# Nanobody mutants against a nucleotidyl transferase domain protein

The nanobody covers a mostly helical patch of the target. One stretch of the patch runs from Gln4 to Arg18 and presents Gln4, Gln8, Pro10, Leu11, Ala14, Val15 and Arg18. The other supplies Asp62, Ala65, Leu66 and Phe67. The middle is greasy, with polar glutamines towards one side and two charged residues, Arg18 and Asp62, within reach of the binder. The target is a polymerase nucleotidyl transferase domain-containing protein from unclassified Betaproteobacteria.

Target sequence: MRAQVLAQKPLLRAVAARHGVRSLALFGSAARGEARAASDLDFLVELEEGRSLVDLVGVKQDLEALFGRPVDAFTRASLRPEVRAAARADLVRII

The starting nanobody meets this patch with all three CDRs. Its Tyr33 (CDR1), Ile52 and Ile56 (CDR2) and Phe99 (CDR3) pack on the target, while its Asp55 (CDR2) forms a salt bridge with the target's Arg18.

Starting nanobody sequence: QVQLVESGGGLVQPGRSLRLSCAASGYTGTIYYAAWYRQAPGKQRELVASIIEDDITGYADSVKGRFTISRDNGKNTVYLQMNSLKPEDTAVYYCNVRFKHYWGQGTQVTVSS

The predicted pose of the binder on its target:
Amino acid sequence: MRAQVLAQKPLLRAVAARHGVRSLALFGSAARGEARAASDLDFLVELEEGRSLVDLVGVKQDLEALFGRPVDAFTRASLRPEVRAAARADLVRII
Amino acid sequence: QVQLVESGGGLVQPGRSLRLSCAASGYTGTIYYAAWYRQAPGKQRELVASIIEDDITGYADSVKGRFTISRDNGKNTVYLQMNSLKPEDTAVYYCNVRFKHYWGQGTQVTVSS
Repeated sequence: MRAQVLAQKPLLRAVAARHGVRSLALFGSAARGEARAASDLDFLVELEEGRSLVDLVGVKQDLEALFGRPVDAFTRASLRPEVRAAARADLVRII
Repeated sequence: QVQLVESGGGLVQPGRSLRLSCAASGYTGTIYYAAWYRQAPGKQRELVASIIEDDITGYADSVKGRFTISRDNGKNTVYLQMNSLKPEDTAVYYCNVRFKHYWGQGTQVTVSS
């Protein structure tokens, strides 16, 4: 799954531009290459200033349309500190 | 039963244009994601263009500005407009609907003098 997500980088840049995303990264099982076919994809999203949860929902919806599977989109603030620290080890930067 | 049928390939001279079509017969619902891939002899299949819904598109650097992906909301059909064709665009072109799920059998595009 990791390589398949990275291959979509041009489309992911377009999603980011639409919703005001400063950075986008994959983490969790898909980033580690351990994702099962039914597993959610977990993305860490940094939004530009002035963006809101509406933009985050838009990112989630577009990524779900792209990948045809459940997507969770998180900001740093929405991750508990211990989860955030663990995610840093797995982080695959896309944008 | 979903079947993707590509058409519009052929032999053309450099600098000319082709429009590929991919009709998704038997597909129920809305095509949210579609893509075109290509595979040249001796090379791996590569992503050329992708689209979600009608308006978010992505392109490989080698085709950006020359190729345009689109889809027809009413016909479950995906298109690839290929302008300013070069010999290095020679490949079998494959349509994909739903991320890597449904594939066409491919259409040959040959760009040669």

All structures and outcomes here are computed, not measured: each effect is a structure prediction model's own rating of the variant's interface, and real binding is unknown. "The reference" is the best design so far. Every mutant is built on it, and replaces it only when predicted to be better.

Mutant 1. This mutant has aspartate in place of Ile56, in CDR2. The mutation is predicted to be strongly damaging, so the reference stays. Ile56 packs on the target's Leu11, Ala14, Val15 and the side chain of Arg18. With Asp56 the model no longer settles on a placement. A likely reason is that a charged side chain suits this largely nonpolar surface poorly.

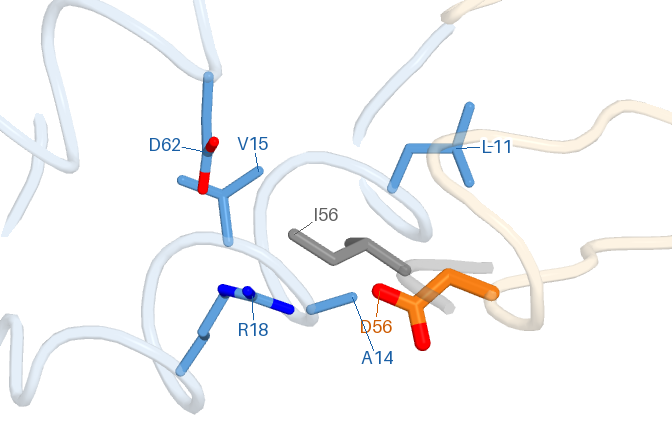
Aspartate in place of the binder's Ile56, near the target's Leu11, Ala14, Val15, Arg18 and Asp62 (old side chain gray, new one orange, target residues blue). Dashes in these pictures mark polar contacts in a single prediction; the text counts only contacts that most of the models share.

Mutant 2. Here asparagine stands in place of Lys100, in CDR3. The predicted effect is positive, and this mutant becomes the reference. Lys100 packs on the target's Gln4, whereas Asn100 makes only slight contact with it. The contacts therefore do not explain the gain; if anything, they point the other way.

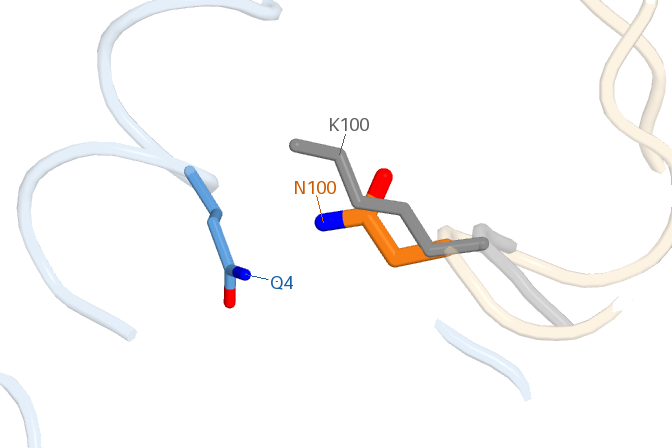
Asparagine in place of the binder's Lys100, beside the target's Gln4.

Mutant 3. Two CDR2 mutations come together: aspartate in place of Ile51 and asparagine in place of Asp55. The pair is predicted to be damaging, and the reference is kept. Residue 51 only grazes the target's Leu11, before and after. Asp55 has a salt bridge with the target's Arg18, and Asn55 has no lasting contact. Placing a charge beside Leu11 may be part of the cost, but the two mutations cannot be separated.

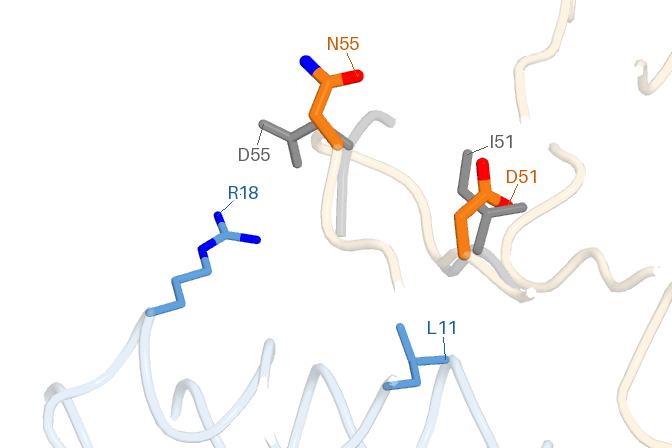
Aspartate in place of the binder's Ile51 and asparagine in place of its Asp55, near the target's Leu11 and Arg18.

Mutant 4. The mutation is threonine in place of Ile52, in CDR2. It is predicted to be strongly damaging and is not carried forward. Ile52 packs on the target's Leu11, Asp62 and Leu66; Thr52 leaves the model without a dependable pose. Threonine is smaller and more polar than isoleucine, which probably makes it a poorer partner for the two leucines.

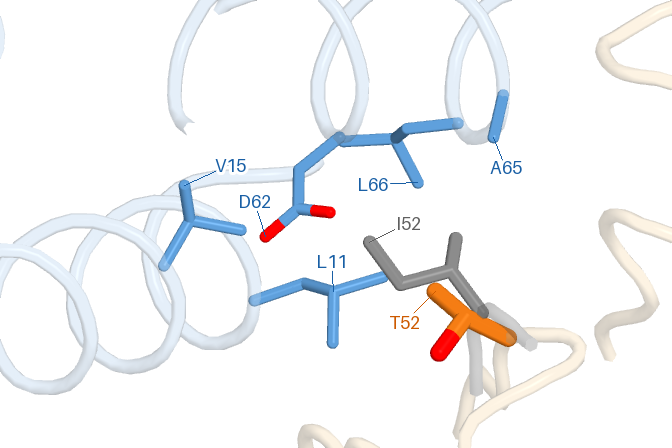
Threonine in place of the binder's Ile52, near the target's Leu11, Val15, Asp62, Ala65 and Leu66.

Mutant 5. Methionine in place of Ser50 is combined with lysine in place of Ile56, both in CDR2. For this pair the predicted effect is strongly negative, and the reference does not change. Ser50 hydrogen-bonds to the target's Gln8, and Ile56 fills the groove around Leu11, Ala14, Val15 and Arg18. Neither new side chain is placed with confidence. Lysine brings a positive charge to a nonpolar site that also holds Arg18, a plausible contributor, though the share of each mutation is unknown.

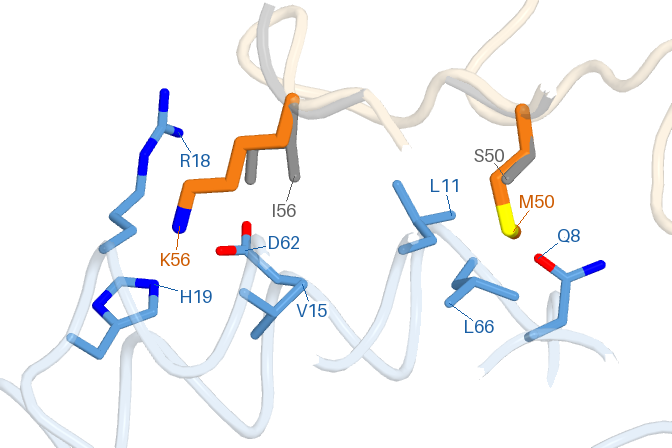
Methionine in place of the binder's Ser50 and lysine in place of its Ile56, laid onto the earlier design's pose, with the target's Gln8, Leu11, Val15, Arg18, His19, Asp62 and Leu66.

Mutant 6. Leucine is placed in place of Tyr33, in CDR1. The outcome is predicted to be strongly damaging, leaving the reference as it is. Tyr33 packs on the target's Gln8, Leu11 and Leu66 and hydrogen-bonds to Gln8. The model finds no reliable position for Leu33. Leucine is greasy too, so the loss of the aromatic ring may be what matters.

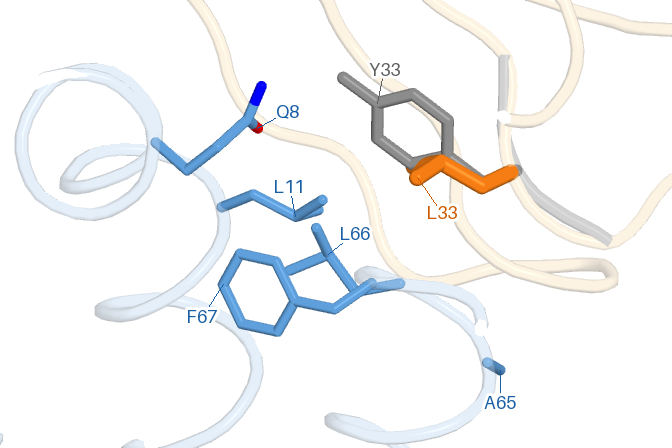
Leucine in place of the binder's Tyr33, laid onto the earlier design's pose, with the target's Gln8, Leu11, Ala65, Leu66 and Phe67.

Mutant 7. In CDR3, proline in place of Phe99 is paired with glutamine in place of Asn100. The double mutation is predicted to be strongly damaging; the reference holds. Phe99 packs on four target residues, Gln4, Gln8, Leu66 and Phe67, while Asn100 adds little at Gln4. No trustworthy pose remains for either new residue. Proline lacks the large aromatic surface of phenylalanine, a probable factor, although glutamine is not tested apart from it.

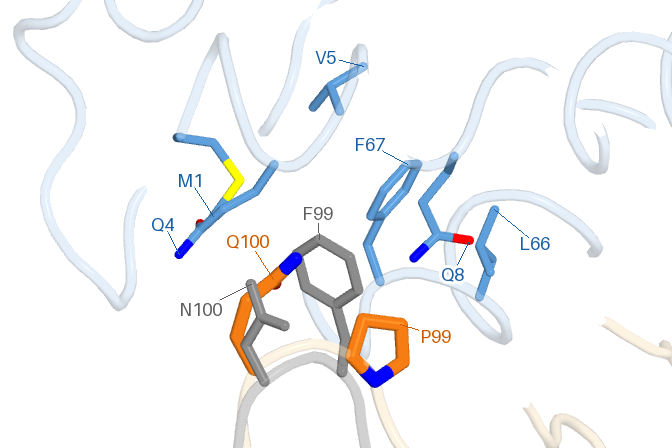
Proline in place of the binder's Phe99 and glutamine in place of its Asn100, near the target's Met1, Gln4, Val5, Gln8, Leu66 and Phe67.

Mutant 8. Glutamate in place of Ser50 joins threonine in place of Ile56, again in CDR2. Together they are predicted to be strongly damaging, and the reference remains. What is at stake is the Ser50 hydrogen bond to the target's Gln8 and the Ile56 packing on Leu11, Ala14, Val15 and Arg18. The new contacts cannot be read, since the pose is uncertain. Threonine's smaller nonpolar surface may weaken the fit at position 56, but glutamate could be equally to blame.

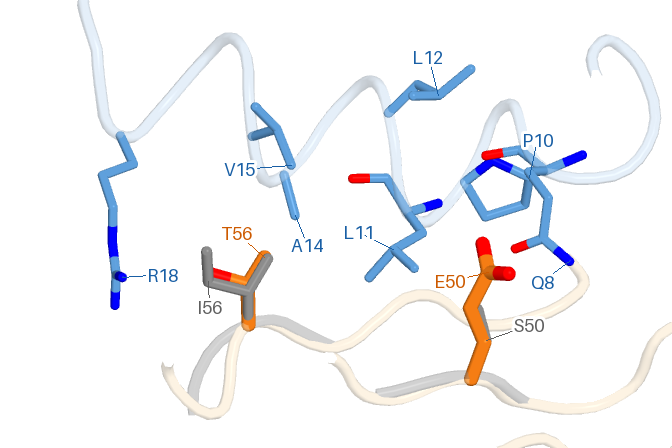
Glutamate in place of the binder's Ser50 and threonine in place of its Ile56, laid onto the earlier design's pose, with the target's Gln8, Pro10, Leu11, Leu12, Ala14, Val15 and Arg18.

Mutant 9. This one has lysine in place of Tyr32, in CDR1, and glycine in place of Asp55, in CDR2. The combination is predicted to be advantageous and becomes the reference. Residue 32 touches the target's Ala65 only lightly in both versions. Gly55 gives up the salt bridge with the target's Arg18, but the binder's neighboring Asp54 now forms one, while also sitting close to the like-charged Asp62. The Ser50 hydrogen bond to Gln8 disappears. The replacement salt bridge may explain why losing Asp55 is affordable; the source of the gain is not clear.

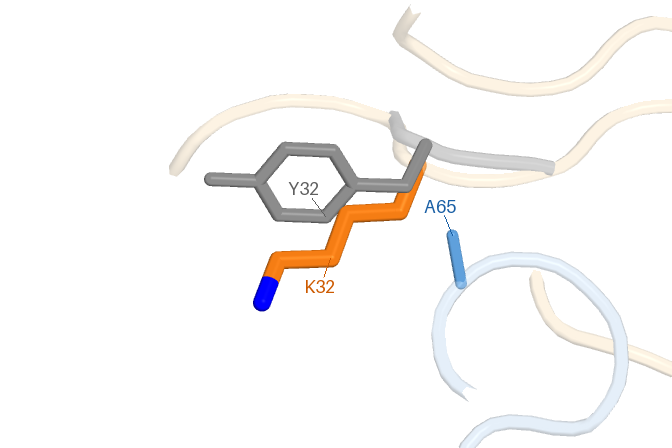
Lysine in place of the binder's Tyr32, beside the target's Ala65.

Mutant 10. Tryptophan in place of Tyr33 comes with phenylalanine in place of Gly58, in CDR2. A strongly negative effect is predicted, so the reference is unchanged. Tyr33 still packs on the target's Gln8, Leu11 and Leu66 and hydrogen-bonds to Gln8; Gly58 lies lightly against Pro10 and Leu11. Neither replacement gets a confident placement. Both are bulkier than what they replace, so crowding is a reasonable guess, without showing which one causes it.

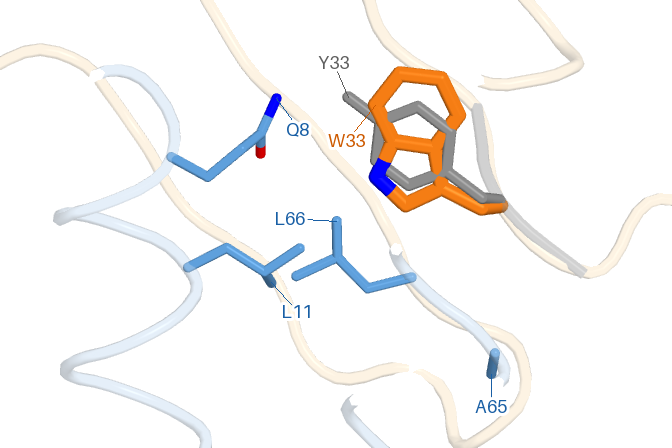
Tryptophan in place of the binder's Tyr33, laid onto the earlier design's pose, with the target's Gln8, Leu11, Ala65 and Leu66.

Mutant 11. Two adjacent CDR2 residues change: serine in place of Gly58 and histidine in place of Tyr59. The pair is predicted to be strongly damaging and is dropped. Ser58 actually packs more fully than glycine on the target's Pro10 and Leu11, while His59 loses a light touch on Pro10. Elsewhere, the binder's Tyr37 loses its hydrogen bond to Gln8, Leu47 its packing on Gln8, and Ile56 its packing on Leu11. The local gain at position 58 may come at the expense of the wider fit.

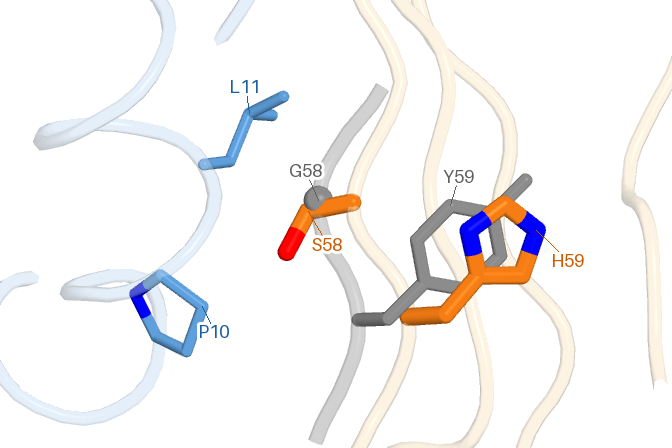
Serine in place of the binder's Gly58 and histidine in place of its Tyr59, near the target's Pro10 and Leu11.

Mutant 12. Leucine in place of Ile52 is combined with asparagine in place of Gly58. Prediction marks this pair as strongly damaging, and the reference stands. In the reference, Ile52 packs on the target's Leu11, Asp62, Ala65 and Leu66; Leu52 keeps only the two leucines. Asn58 gains packing on Pro10 and Leu11 and a side-chain hydrogen bond to the backbone of Ala7. Meanwhile Leu47 loses Gln8 and Ile56 loses Val15. Even similar-sized leucine seems a less complete match than isoleucine, though Asn58 may share the blame.

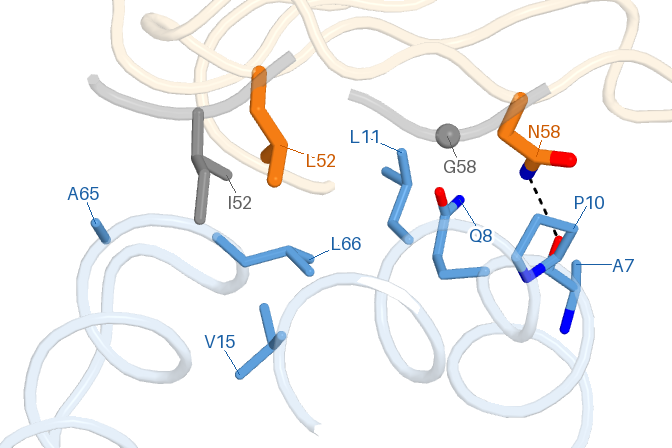
Leucine in place of the binder's Ile52 and asparagine in place of its Gly58, near the target's Ala7, Gln8, Pro10, Leu11, Val15, Ala65 and Leu66.

Mutant 13. The mutations are serine in place of Gly58 and aspartate in place of Phe99. They are predicted to be strongly damaging as a pair, and the reference is retained. Phe99 packs on the target's Gln4, Gln8, Leu66 and Phe67, and Gly58 brushes Pro10 and Leu11. Both new residues lack a dependable pose. Swapping a large aromatic for a small charged group probably hurts beside Leu66 and Phe67, but Ser58 is not excluded as a cause.

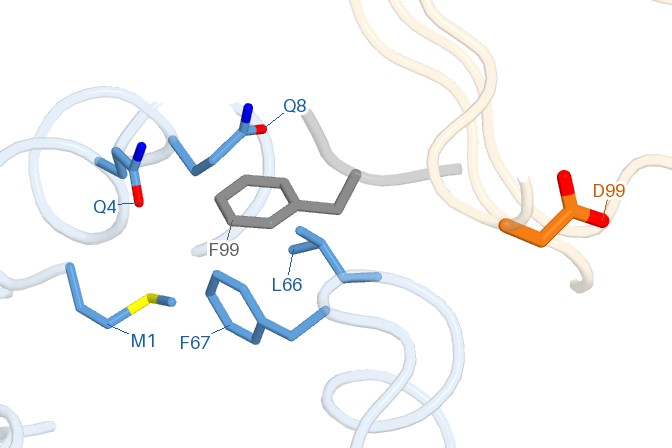
Aspartate in place of the binder's Phe99, laid onto the earlier design's pose, with the target's Met1, Gln4, Gln8, Leu66 and Phe67.

Mutant 14. Glutamate in place of Asp54 accompanies phenylalanine in place of Gly58, both in CDR2. Their joint effect is predicted to be strongly negative; nothing is carried forward. Asp54 has a salt bridge with the target's Arg18 and an unfavorable closeness to Asp62. The model places neither new side chain with confidence. Glutamate keeps the negative charge, so it offers no obvious relief near Asp62, while Phe58 adds bulk where glycine had none; the two effects cannot be told apart.

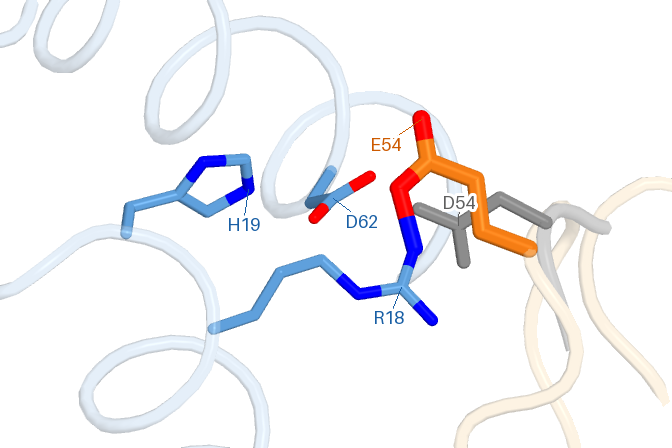
Glutamate in place of the binder's Asp54, near the target's Arg18, His19 and Asp62.

Mutant 15. Phenylalanine in place of Tyr33 is paired with serine in place of Asp54. The pair is predicted to be advantageous and becomes the new reference. Phe33 gives up the hydrogen bond to the target's Gln8 but keeps the packing on Gln8, Leu11 and Leu66. Ser54 loses the salt bridge with Arg18 and gains a hydrogen bond to Asp62. The binder's Leu47 now packs on Pro10, Ser50 hydrogen-bonds to Gln8 again, and Asn100 packs on Gln4. Removing a negative charge from beside Asp62 may help, though the two mutations are not separated.

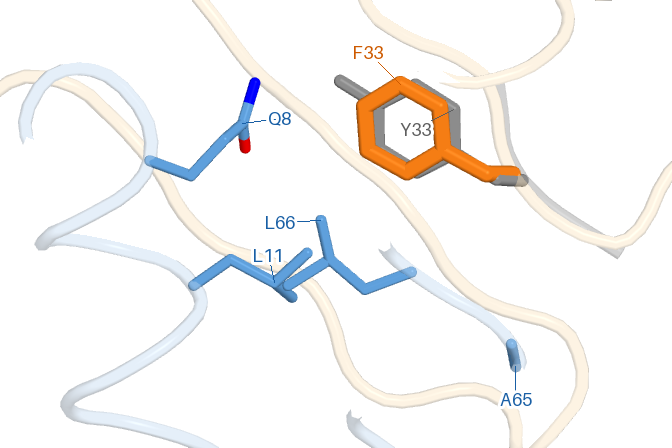
Phenylalanine in place of the binder's Tyr33, near the target's Gln8, Leu11, Ala65 and Leu66.

Mutant 16. In CDR3, methionine replaces Phe99 and leucine stands in place of Asn100. This double mutation is predicted to be damaging, and the reference stays. Met99 still packs on the target's Gln8 and Phe67 but loses Gln4 and Leu66. Leu100 packs on Gln4 much as Asn100 does, and Leu47 lets go of Pro10. Methionine is nonpolar but not aromatic, which may account for its narrower coverage.

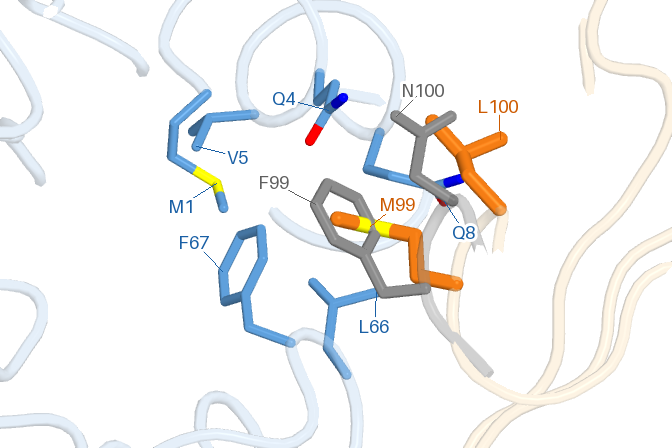
Methionine in place of the binder's Phe99 and leucine in place of its Asn100, near the target's Met1, Gln4, Val5, Gln8, Leu66 and Phe67.

Mutant 17. Tyrosine in place of Ala35, in CDR1, is combined with phenylalanine in place of Tyr59, in CDR2. The two are predicted to be strongly damaging together, so the reference is kept. Both original residues touch the target only lightly, Ala35 at Gln8 and Tyr59 at Pro10. No confident pose emerges for the replacements. Tyrosine is far larger than alanine and may not fit, but this remains a guess while the mutations are joined.

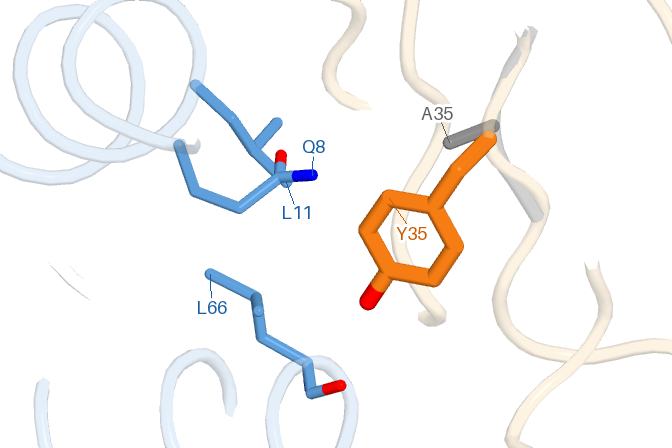
Tyrosine in place of the binder's Ala35, laid onto the earlier design's pose, with the target's Gln8, Leu11 and Leu66.

Mutant 18. Isoleucine in place of Gly58 is tested with asparagine in place of Phe99. The predicted effect is strongly negative, and the reference is not replaced. Ile58 packs on the target's Pro10 and Leu11. Asn99 trades the broad packing of phenylalanine for hydrogen bonds to Gln8 and to the backbone of Leu66, and the backbone of the binder's Ser54 gains one to Arg18. Against this, Phe33 and Leu47 lose their packing on Gln8, and Tyr37 loses its hydrogen bond there. The new polar contacts apparently do not make up for the lost nonpolar ones.

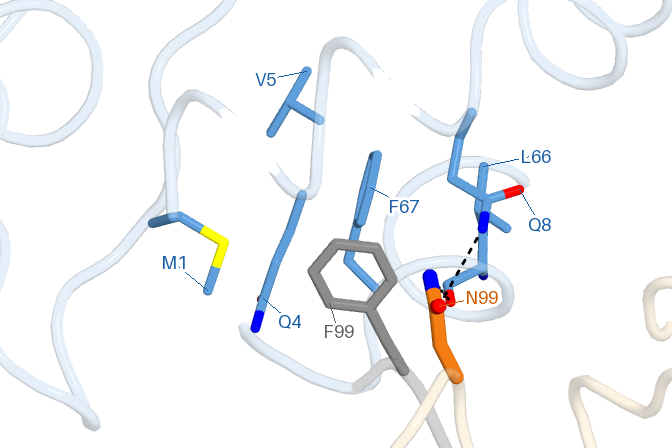
Asparagine in place of the binder's Phe99, near the target's Met1, Gln4, Val5, Gln8, Leu66 and Phe67.

Mutant 15 is thus the overall best. It combines Lys32, Phe33, Ser54, Gly55 and Asn100, and is predicted to be far better than the starting nanobody.

Final nanobody sequence: QVQLVESGGGLVQPGRSLRLSCAASGYTGTIKFAAWYRQAPGKQRELVASIIESGITGYADSVKGRFTISRDNGKNTVYLQMNSLKPEDTAVYYCNVRFNHYWGQGTQVTVSS

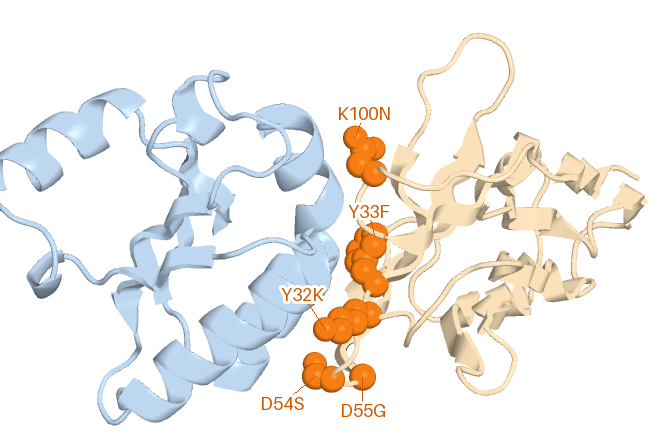
The whole final complex, with the target pale blue, the binder pale orange and the side chains that differ from the start shown as orange spheres.

## What this target wants from a binder

The predictions favor a nonpolar core on the binder, carried by positions 33, 52, 56 and 99. Position 33 favors an aromatic ring of moderate size: phenylalanine serves without the tyrosine hydrogen bond, leucine alone fails, and tryptophan fails alongside another mutation. Positions 52 and 56 favor isoleucine against the target's Leu11 and its neighbors. Threonine at 52 and aspartate at 56 each fail alone; the other replacements tried there fail in pairs. Position 99 favors phenylalanine over proline, aspartate, methionine and asparagine, although each of these is tested only with a second mutation.

Around this core, small and uncharged side chains do well. Serine at 54 can hydrogen-bond to the target's Asp62 without adding a negative charge, and the best design needs no salt bridge with Arg18. Asparagine at 100 is the one helpful mutation shown on its own, for reasons the contacts leave open. Serine at 50 is best left alone, with its hydrogen bond to Gln8, though its replacements are never tested singly.

What to avoid is charge or lost nonpolar surface in the core, and probably added bulk at the edges. Every mutant that replaces Gly58 is predicted to be strongly damaging, even when the new residue gains contacts, but always with a partner mutation, so that warning is strong in pattern and unproven in cause. The same caution covers Ala35 and Tyr59. More contacts at one position are no guarantee of a better predicted interface if the rest of the binder loses its grip.